Biochemist: The site on this target, an X8 domain-containing protein from flowering plants (Mesangiospermae), is largely loops, with prolines and aliphatic side chains scattered among hydroxyls and backbone polar groups. How does a binder cover the greasy parts while accommodating the polar ones?

The target sequence is: MANAWICLCFLIFFYISSERNFIKVNAEMKTWCVAKPSSDQATLLDNINYACSHVDCHVLSSGCPCFTPGNLINHASVAMNLYYQANGRNYWNCNFKNSGLIVITNPSYGNCYYAYT

The starting design, a 69-residue minibinder, is: QQQEFAEKDQAALRKMMKEAKAKKAEVEANMSGGSEEDEEELEELEAEIEFLQNYQKALEEYLQQQAQQ

Co-folded model of the target and the binder:
């Protein structure tokens, strides 16, 4: 007769509890995509061009913190990570013809903050 | 396969770090006049060393996680 209120309270309770547990489990692993240091120059340049054709790479512009250092490993890593983050951090979005490496430690340095989204 | 790959990448990082530190020391030793070009090169090298240090830490922690599985 008044069981509808009891059922609603249980549903709200289970819903709230499920949300907390889901958030707790998923919040423990942040990942980034970086370029393998052993990658050759042609691969790194291809990776930059591919990633930046799909995402905004303005953070790699001259005068921005991620422009320095000007080496290809850094520039490719920043671009590849932007692509990886924009596409949901799926492992295949960091493959880049086997030149990508998924890391669990924030690779940011100085004022260059690698995206996490 | 992943172990062989990681050793190659670690060696590449060590070489880059050694070269950047050596070049930084050379620039500092020759920097008596404080030219704008020397200051820009030093800033570039300092950023490269910081980038490589953090990258090396990230790779080492990844490898430690893999060894625990």

Structural biologist: All structures and binding effects here are computed, not measured. The binder presents two helices, the first against the target's Lys36 to Ser38 loop, the second running from target Pro69 past Tyr109 to the strand carrying Leu101. Each mutant is built on and compared with the reference, the best design so far.

Biochemist: Is the binder's Glu44 to Asp mutant expected to keep, gain or lose binding?

Structural biologist: Likely to keep it, so the reference stands. Glu44, in the second helix, lies against target Pro69 and hydrogen bonds to the Gly70 backbone. The shorter Asp loses that bond and only grazes the loop, while binder Tyr55 picks up target Ile73.

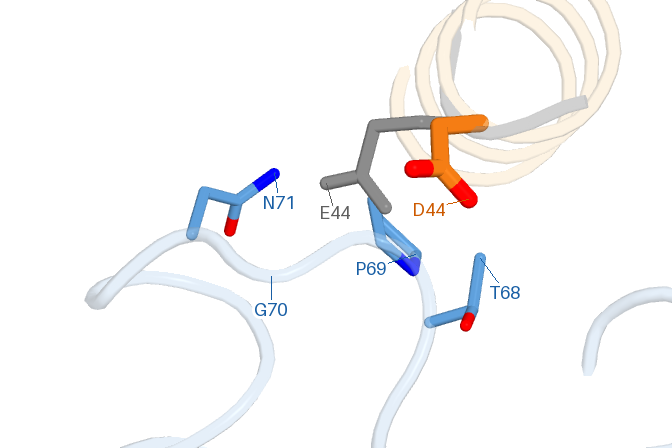
Binder Glu44 to Asp near target Thr68, Pro69 and Gly70, with the old side chain gray, the new one orange and target residues blue. In every panel, a dashed line is a polar contact in that particular model; the description keeps to bonds found in a majority of the models.

Biochemist: Can you tell me whether Glu44 to Thr improves or worsens binding?

Structural biologist: Neither; it looks neutral, and the reference stays. Thr makes no lasting target contact, though binder Phe5 and Tyr55 gain contacts with target Leu101 and Ile73. Glu44's hydrogen bond seems dispensable.

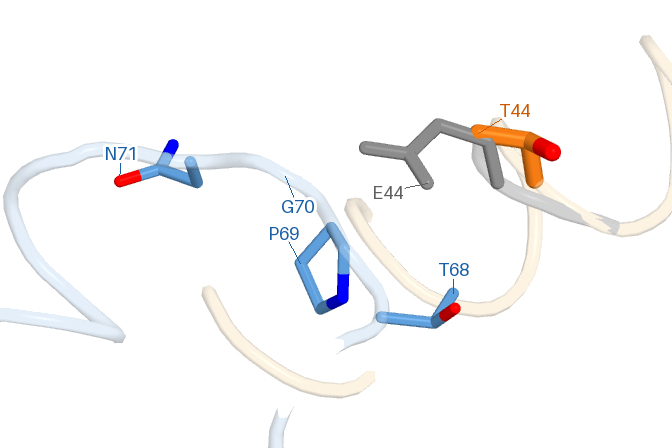
Binder Glu44 to Thr near target Thr68, Pro69 and Gly70.

Biochemist: Does Glu48 to Val reduce the binder's affinity?

Structural biologist: Yes, predicted affinity decreases, so Glu48 stays. One helical turn beyond position 44, it rests on target Pro69. The mutant has no reliably placed pose, but I suspect Glu's long, flexible chain covers the proline ring in a way that short, branched Val cannot.

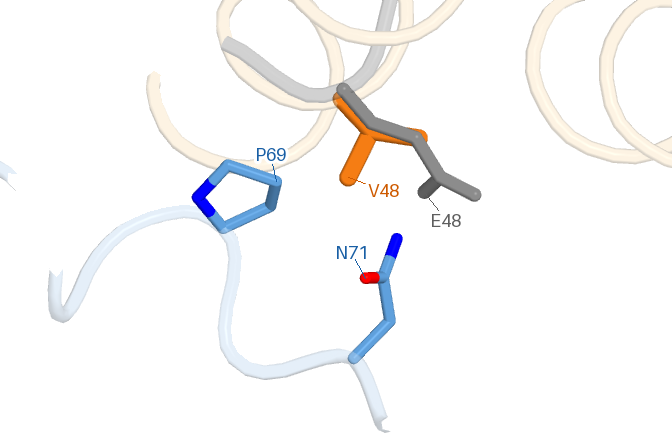
Binder Glu48 to Val near target Pro69 and Asn71.

Biochemist: If the reference acquires Phe51 to Glu, which direction would binding move?

Structural biologist: Sharply downward, most likely, so Phe51 stays. Its ring, midway along the second helix, nestles among target Pro69, Ile73, Asn74 and Tyr109. The Glu mutant cannot be positioned with confidence. Presumably it gives up that nonpolar surface and puts a charge where shedding water is costly.

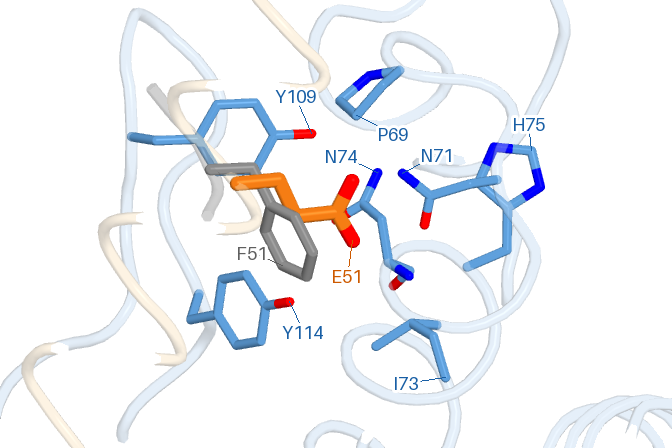
Binder Phe51 to Glu, laid onto the earlier design's pose, near target Pro69, Ile73, Asn74 and Tyr109.

Biochemist: Does Leu59 to Tyr strengthen binding?

Structural biologist: Yes, predicted binding strengthens greatly, and this becomes the reference. Leu59, late in the second helix, only brushes target Leu101. Tyr lies against both Leu101 and Pro37, so the longer aromatic side chain probably fills space that Leu leaves open. Binder Ala12 and Tyr55 also gain target Ser38 and Ile73, respectively, and binder Glu61 shifts its packing from target Thr105 to Ile104.

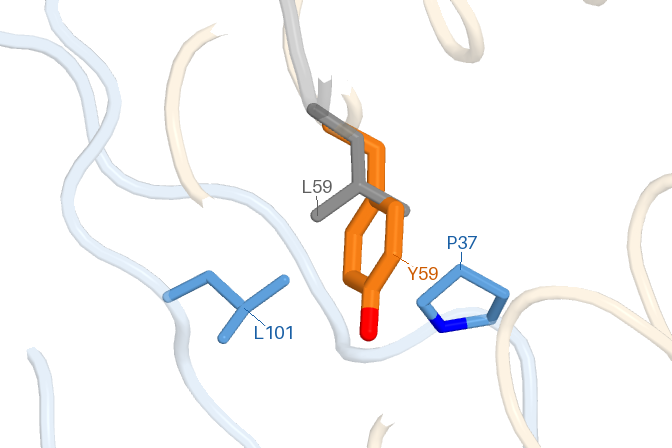
Binder Leu59 to Tyr near target Pro37 and Leu101.

Biochemist: Is a mutant combining Glu48 to Ile, Phe51 to Tyr and Tyr55 to Phe expected to keep, gain or lose binding?

Structural biologist: Likely to lose a great deal, so the reference is unchanged. These positions line the second helix's face, covering target Pro69, Ile73 and Val34. The mutant adds a branched side chain at 48, adds a hydroxyl at 51 and removes one at 55. No dependable pose emerges, and I cannot single out a cause.

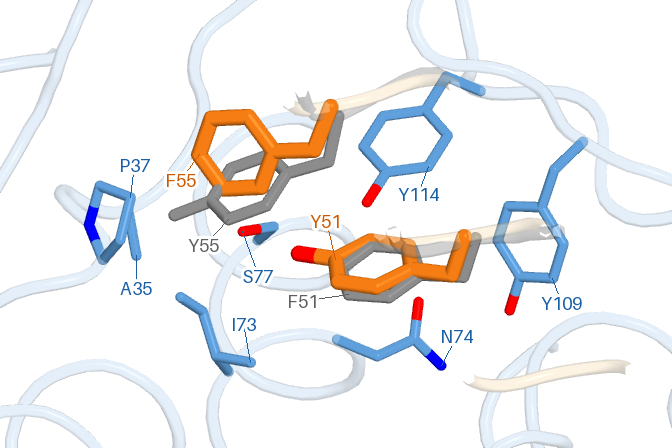
Binder Phe51 to Tyr and Tyr55 to Phe near target Ala35, Pro37, Ile73, Asn74 and Tyr109.

Biochemist: Does Ala12 to Ile improve or worsen binding?

Structural biologist: Neither, by prediction, so it is not adopted. In the first helix, Ile touches target Pro37 and Ser38 just as Ala does, which suggests there is room for the extra bulk. Binder Lys8 gains target Ser38, and binder Met16 replaces Tyr55 against target Ile73.

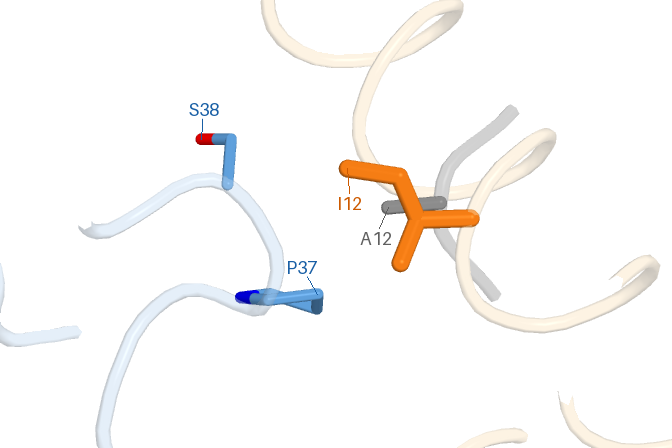
Binder Ala12 to Ile near target Pro37 and Ser38.

Biochemist: Does Ala58 to Val reduce affinity?

Structural biologist: No, modelled affinity seems steady, and the reference stays. Val keeps this second-helix position's contacts with target Val103 and Thr105 and adds Pro107. Binder Asn54 and Tyr55 gain hydrogen bonds, but binder Glu50 loses its bond to the target Gly110 backbone and some packing goes elsewhere. The changes may cancel.

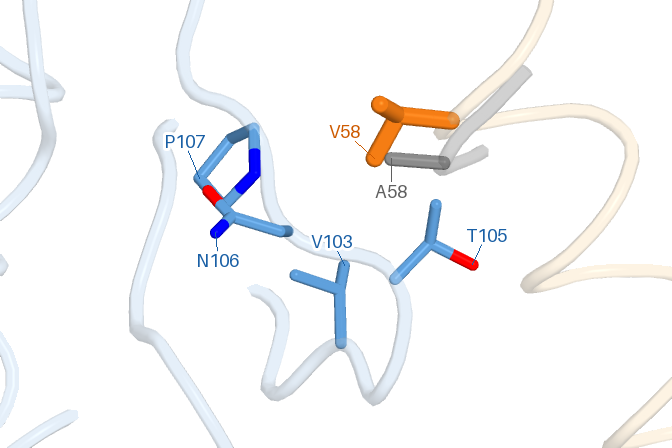
Binder Ala58 to Val near target Val103, Thr105 and Pro107.

Biochemist: If the reference acquires Tyr55 to Phe alone, which way would binding move?

Structural biologist: Upward, most likely, and this is the new reference. The ring still lies against target Val34, Pro37 and Ile73, but the hydrogen bond to the Ala35 backbone is gone. Binder Met16 gains target Ile73, while Ala12 loses target Ser38. A hydroxyl must give up water to be buried, and this one's bond may not repay that cost. The earlier combined mutant's predicted loss therefore probably involves position 48 or 51.

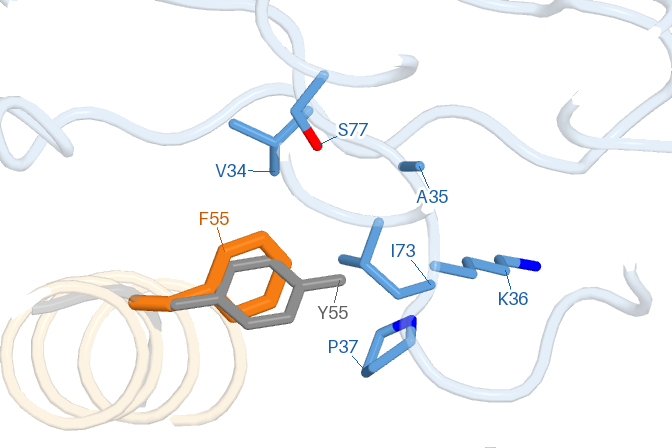
Binder Tyr55 to Phe near target Val34, Ala35, Pro37 and Ile73.

Biochemist: Do Asn54 to His, Tyr62 to Leu and Gln65 to Ile together strengthen binding?

Structural biologist: No, predicted binding gets much weaker, so none is kept. Along the second helix, His54 retains the hydrogen bond to the target Ser108 backbone and adds Tyr109, while Leu62 and Ile65 still meet target Leu101 and Ile104. Binder Tyr59 loses target Pro37, and Glu61 loses target Ile104. These modest changes hardly explain the drop or identify its source.

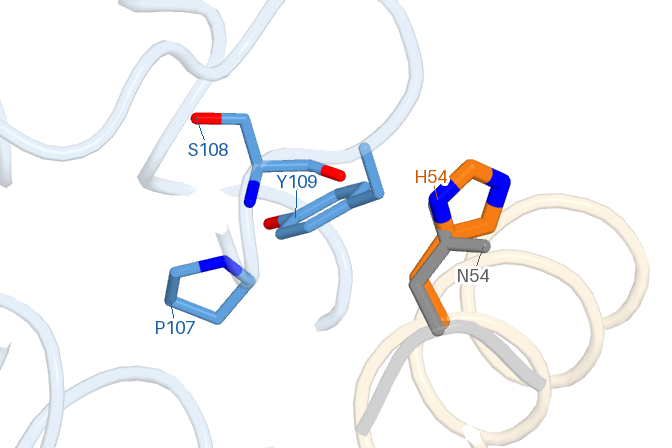
Binder Asn54 to His near target Pro107, Ser108 and Tyr109.

Biochemist: Is a mutant with Lys8 to Ser, Met16 to Glu and Glu48 to His expected to keep, gain or lose binding?

Structural biologist: Likely to lose heavily, and the reference stands. In the first helix, Lys8 only skims target Ser38, while Met16 covers target Asn71 and Ile73. Glu48 rests on target Pro69. A charge beside Ile73 could be costly, as could replacing Glu48, but the mutant's pose is too uncertain to separate them.

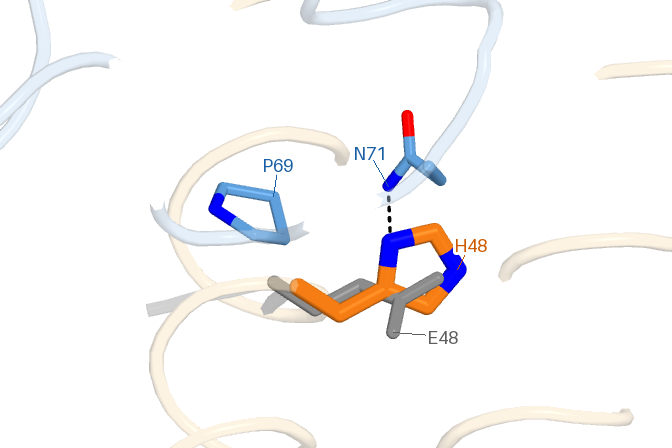
Binder Glu48 to His near target Pro69 and Asn71.

Biochemist: Can you tell me whether Gln66 to Lys improves or worsens binding?

Structural biologist: Neither; it looks neutral and is not adopted. At this end of the second helix neither residue stays in touch with the target, so the added charge probably faces water.

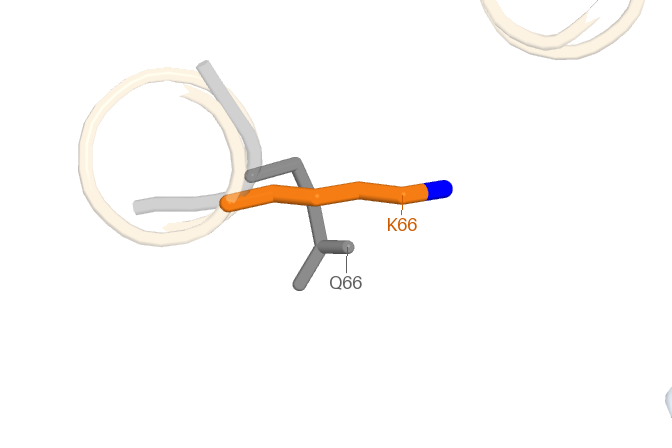
Binder Gln66 to Lys, with no target residue close enough to be drawn.

Biochemist: Do Ala12 to Leu, Glu44 to Ala and Phe51 to Leu together reduce affinity?

Structural biologist: Yes, predicted affinity falls steeply, so the reference stays. Leu12 still touches target Pro37, and Ala44 loses the Gly70 hydrogen bond and most of its loop contact. Leu51 keeps target Asn74 and Tyr109 but lets go of Pro69 and Ile73, and binder Phe55 loses target Pro37. I suspect the missing ring, since positions 12 and 44 tolerate other changes, but Leu51 is not isolated here.

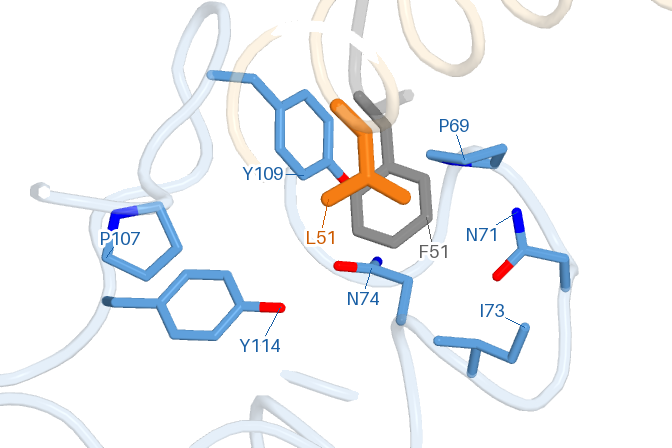
Binder Phe51 to Leu near target Pro69, Ile73, Asn74 and Tyr109.

Biochemist: If the reference acquires Phe5 to Glu, Ala12 to Ile and Ala47 to Ile, which direction would binding move?

Structural biologist: Upward, most likely, and all three enter the reference. Early in the first helix, Phe5 has no lasting contact, whereas Glu5 forms a salt bridge with target Lys36. Ile12 adds target Ser38 to Pro37, and Ile47, in the second helix, adds target Tyr109 to Thr68. Binder Glu44 trades target Pro69 and Gly70 for Thr68, and Tyr59 loses target Pro37. Charge pairing and fuller packing may both help. Ile12 alone looks neutral on an earlier reference, but no substitution can take sole credit.

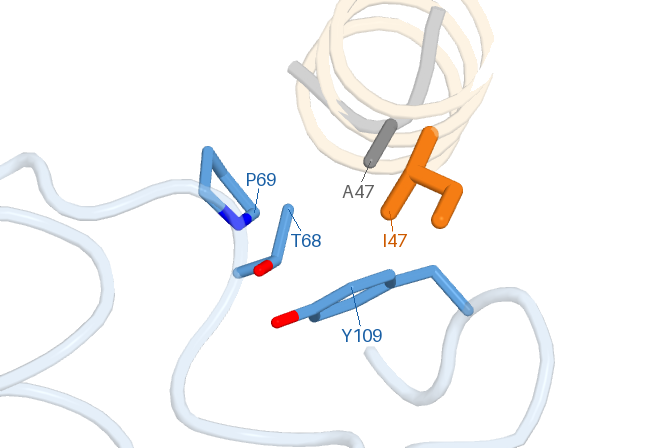
Binder Ala47 to Ile near target Thr68, Pro69 and Tyr109.

Biochemist: Does Glu44 to Asp strengthen binding in this reference?

Structural biologist: No, computed binding stays about the same, and Glu44 remains. Either acid rests against target Thr68, so length seems to matter little here.

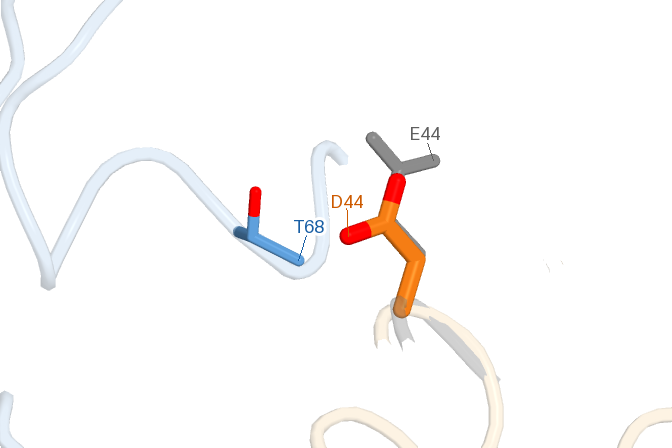
Binder Glu44 to Asp beside target Thr68.

Biochemist: Is Ala58 to Val now expected to keep, gain or lose binding?

Structural biologist: Likely to keep it, leaving the reference as it is. Val again adds target Pro107. Binder Asn54 gains hydrogen bonds to the target Asn106 and Pro107 backbone, and Asp9 gains target Lys36, but Glu50 loses its packing on target Tyr109. Extra contacts need not improve the prediction.

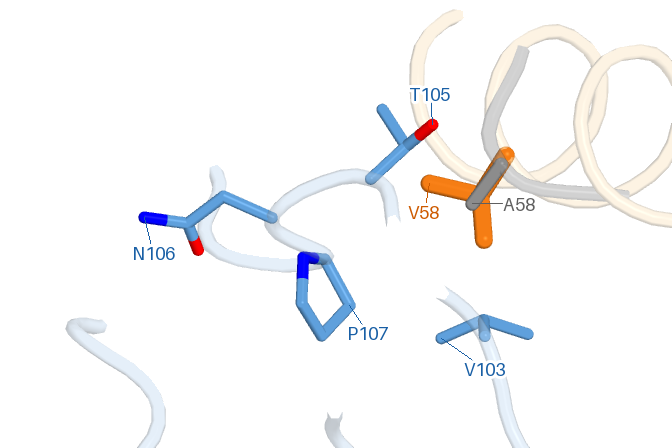
Binder Ala58 to Val near target Val103, Thr105, Asn106 and Pro107.

Biochemist: Does combining Gly33 to Pro, Glu44 to Asp and Ala58 to Val improve or worsen binding?

Structural biologist: Neither; the prediction is neutral, and none is kept. Pro should stiffen the loop between the binder's helices, but like Gly it makes no lasting target contact. Asp44 and Val58 meet target Thr68 and Pro107 as they do separately.

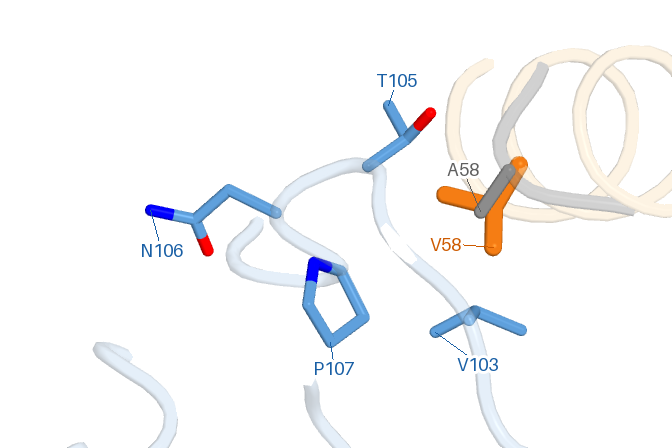
Binder Ala58 to Val, from the Pro33 mutant, near target Val103, Thr105 and Pro107.

Biochemist: Does Met31 to Phe, with Glu44 to Asp and Ala58 to Val, reduce affinity?

Structural biologist: No, predicted affinity seems steady, and the reference stands. Position 31 is in the same binder loop, where neither side chain engages the target. Asp44 and Val58 repeat their contacts. As in the Pro33 mutant, binder Tyr59 regains target Pro37 and Glu50 loses target Tyr109, with no apparent net effect.

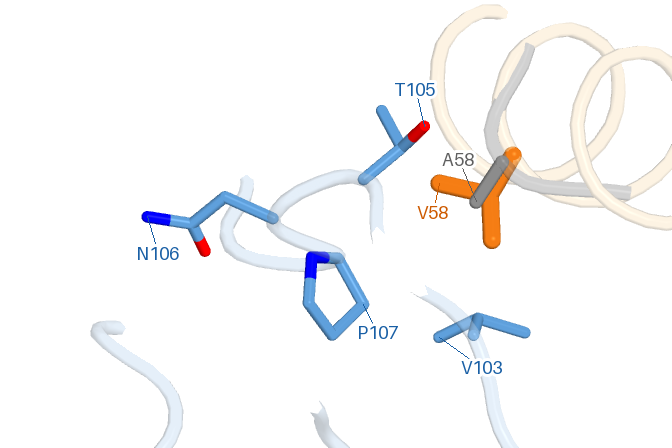
Binder Ala58 to Val, from the Phe31 mutant, near target Val103, Thr105 and Pro107.

Biochemist: If the reference acquires Asp9 to His, which way would binding move?

Structural biologist: Far downward, most likely, so Asp9 stays. In the first helix, it touches target Pro37 and hydrogen bonds to Ser38's side chain and backbone. His preserves those interactions and also packs against target Lys36 and Ser38, while binder Glu5 loses its packing on Lys36. The contacts alone do not explain so large a drop. Perhaps a small, negative side chain suits the lysine's neighborhood better.

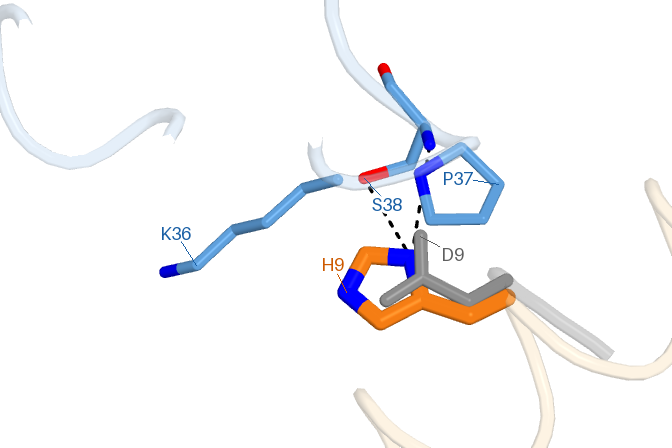
Binder Asp9 to His near target Lys36, Pro37 and Ser38.

Biochemist: Which design comes out best overall?

Structural biologist: The one carrying Phe5 to Glu, Ala12 to Ile, Ala47 to Ile, Tyr55 to Phe and Leu59 to Tyr. It is predicted to bind far better than the start, with a confidently modelled interface.

Its sequence is: QQQEEAEKDQAILRKMMKEAKAKKAEVEANMSGGSEEDEEELEELEIEIEFLQNFQKAYEEYLQQQAQQ

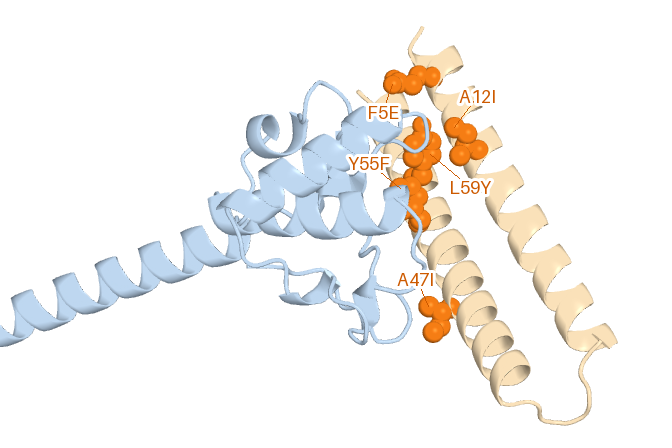
The whole final complex, with the target pale blue, the binder pale orange and side chains that differ from the start as orange spheres.

Biochemist: What does this target want from a binder?

Structural biologist: The predictions favor aromatic rings along the second helix: Phe51 among target Pro69, Ile73 and Tyr109, Phe55 without a hydroxyl against target Val34 and Pro37, and Tyr59 on target Leu101. They also favor keeping Glu48 over target Pro69, and Asp9 hydrogen bonded to target Ser38.

Glu5 paired with target Lys36, Ile12 on target Pro37 and Ile47 on target Thr68 and Tyr109 are favored as a set. Met16, Asn54 and Tyr62 are sensible to retain, though they change only in combinations. Position 44 accepts Glu, Asp or Thr, 58 accepts Ala or Val, and the changes at 31, 33 and 66 offer no predicted gain.

The clearest things to avoid are Glu at 51, Val at 48 and His at 9. Here the predictions favor a side chain whose shape and charge suit its surroundings over one that merely adds contacts.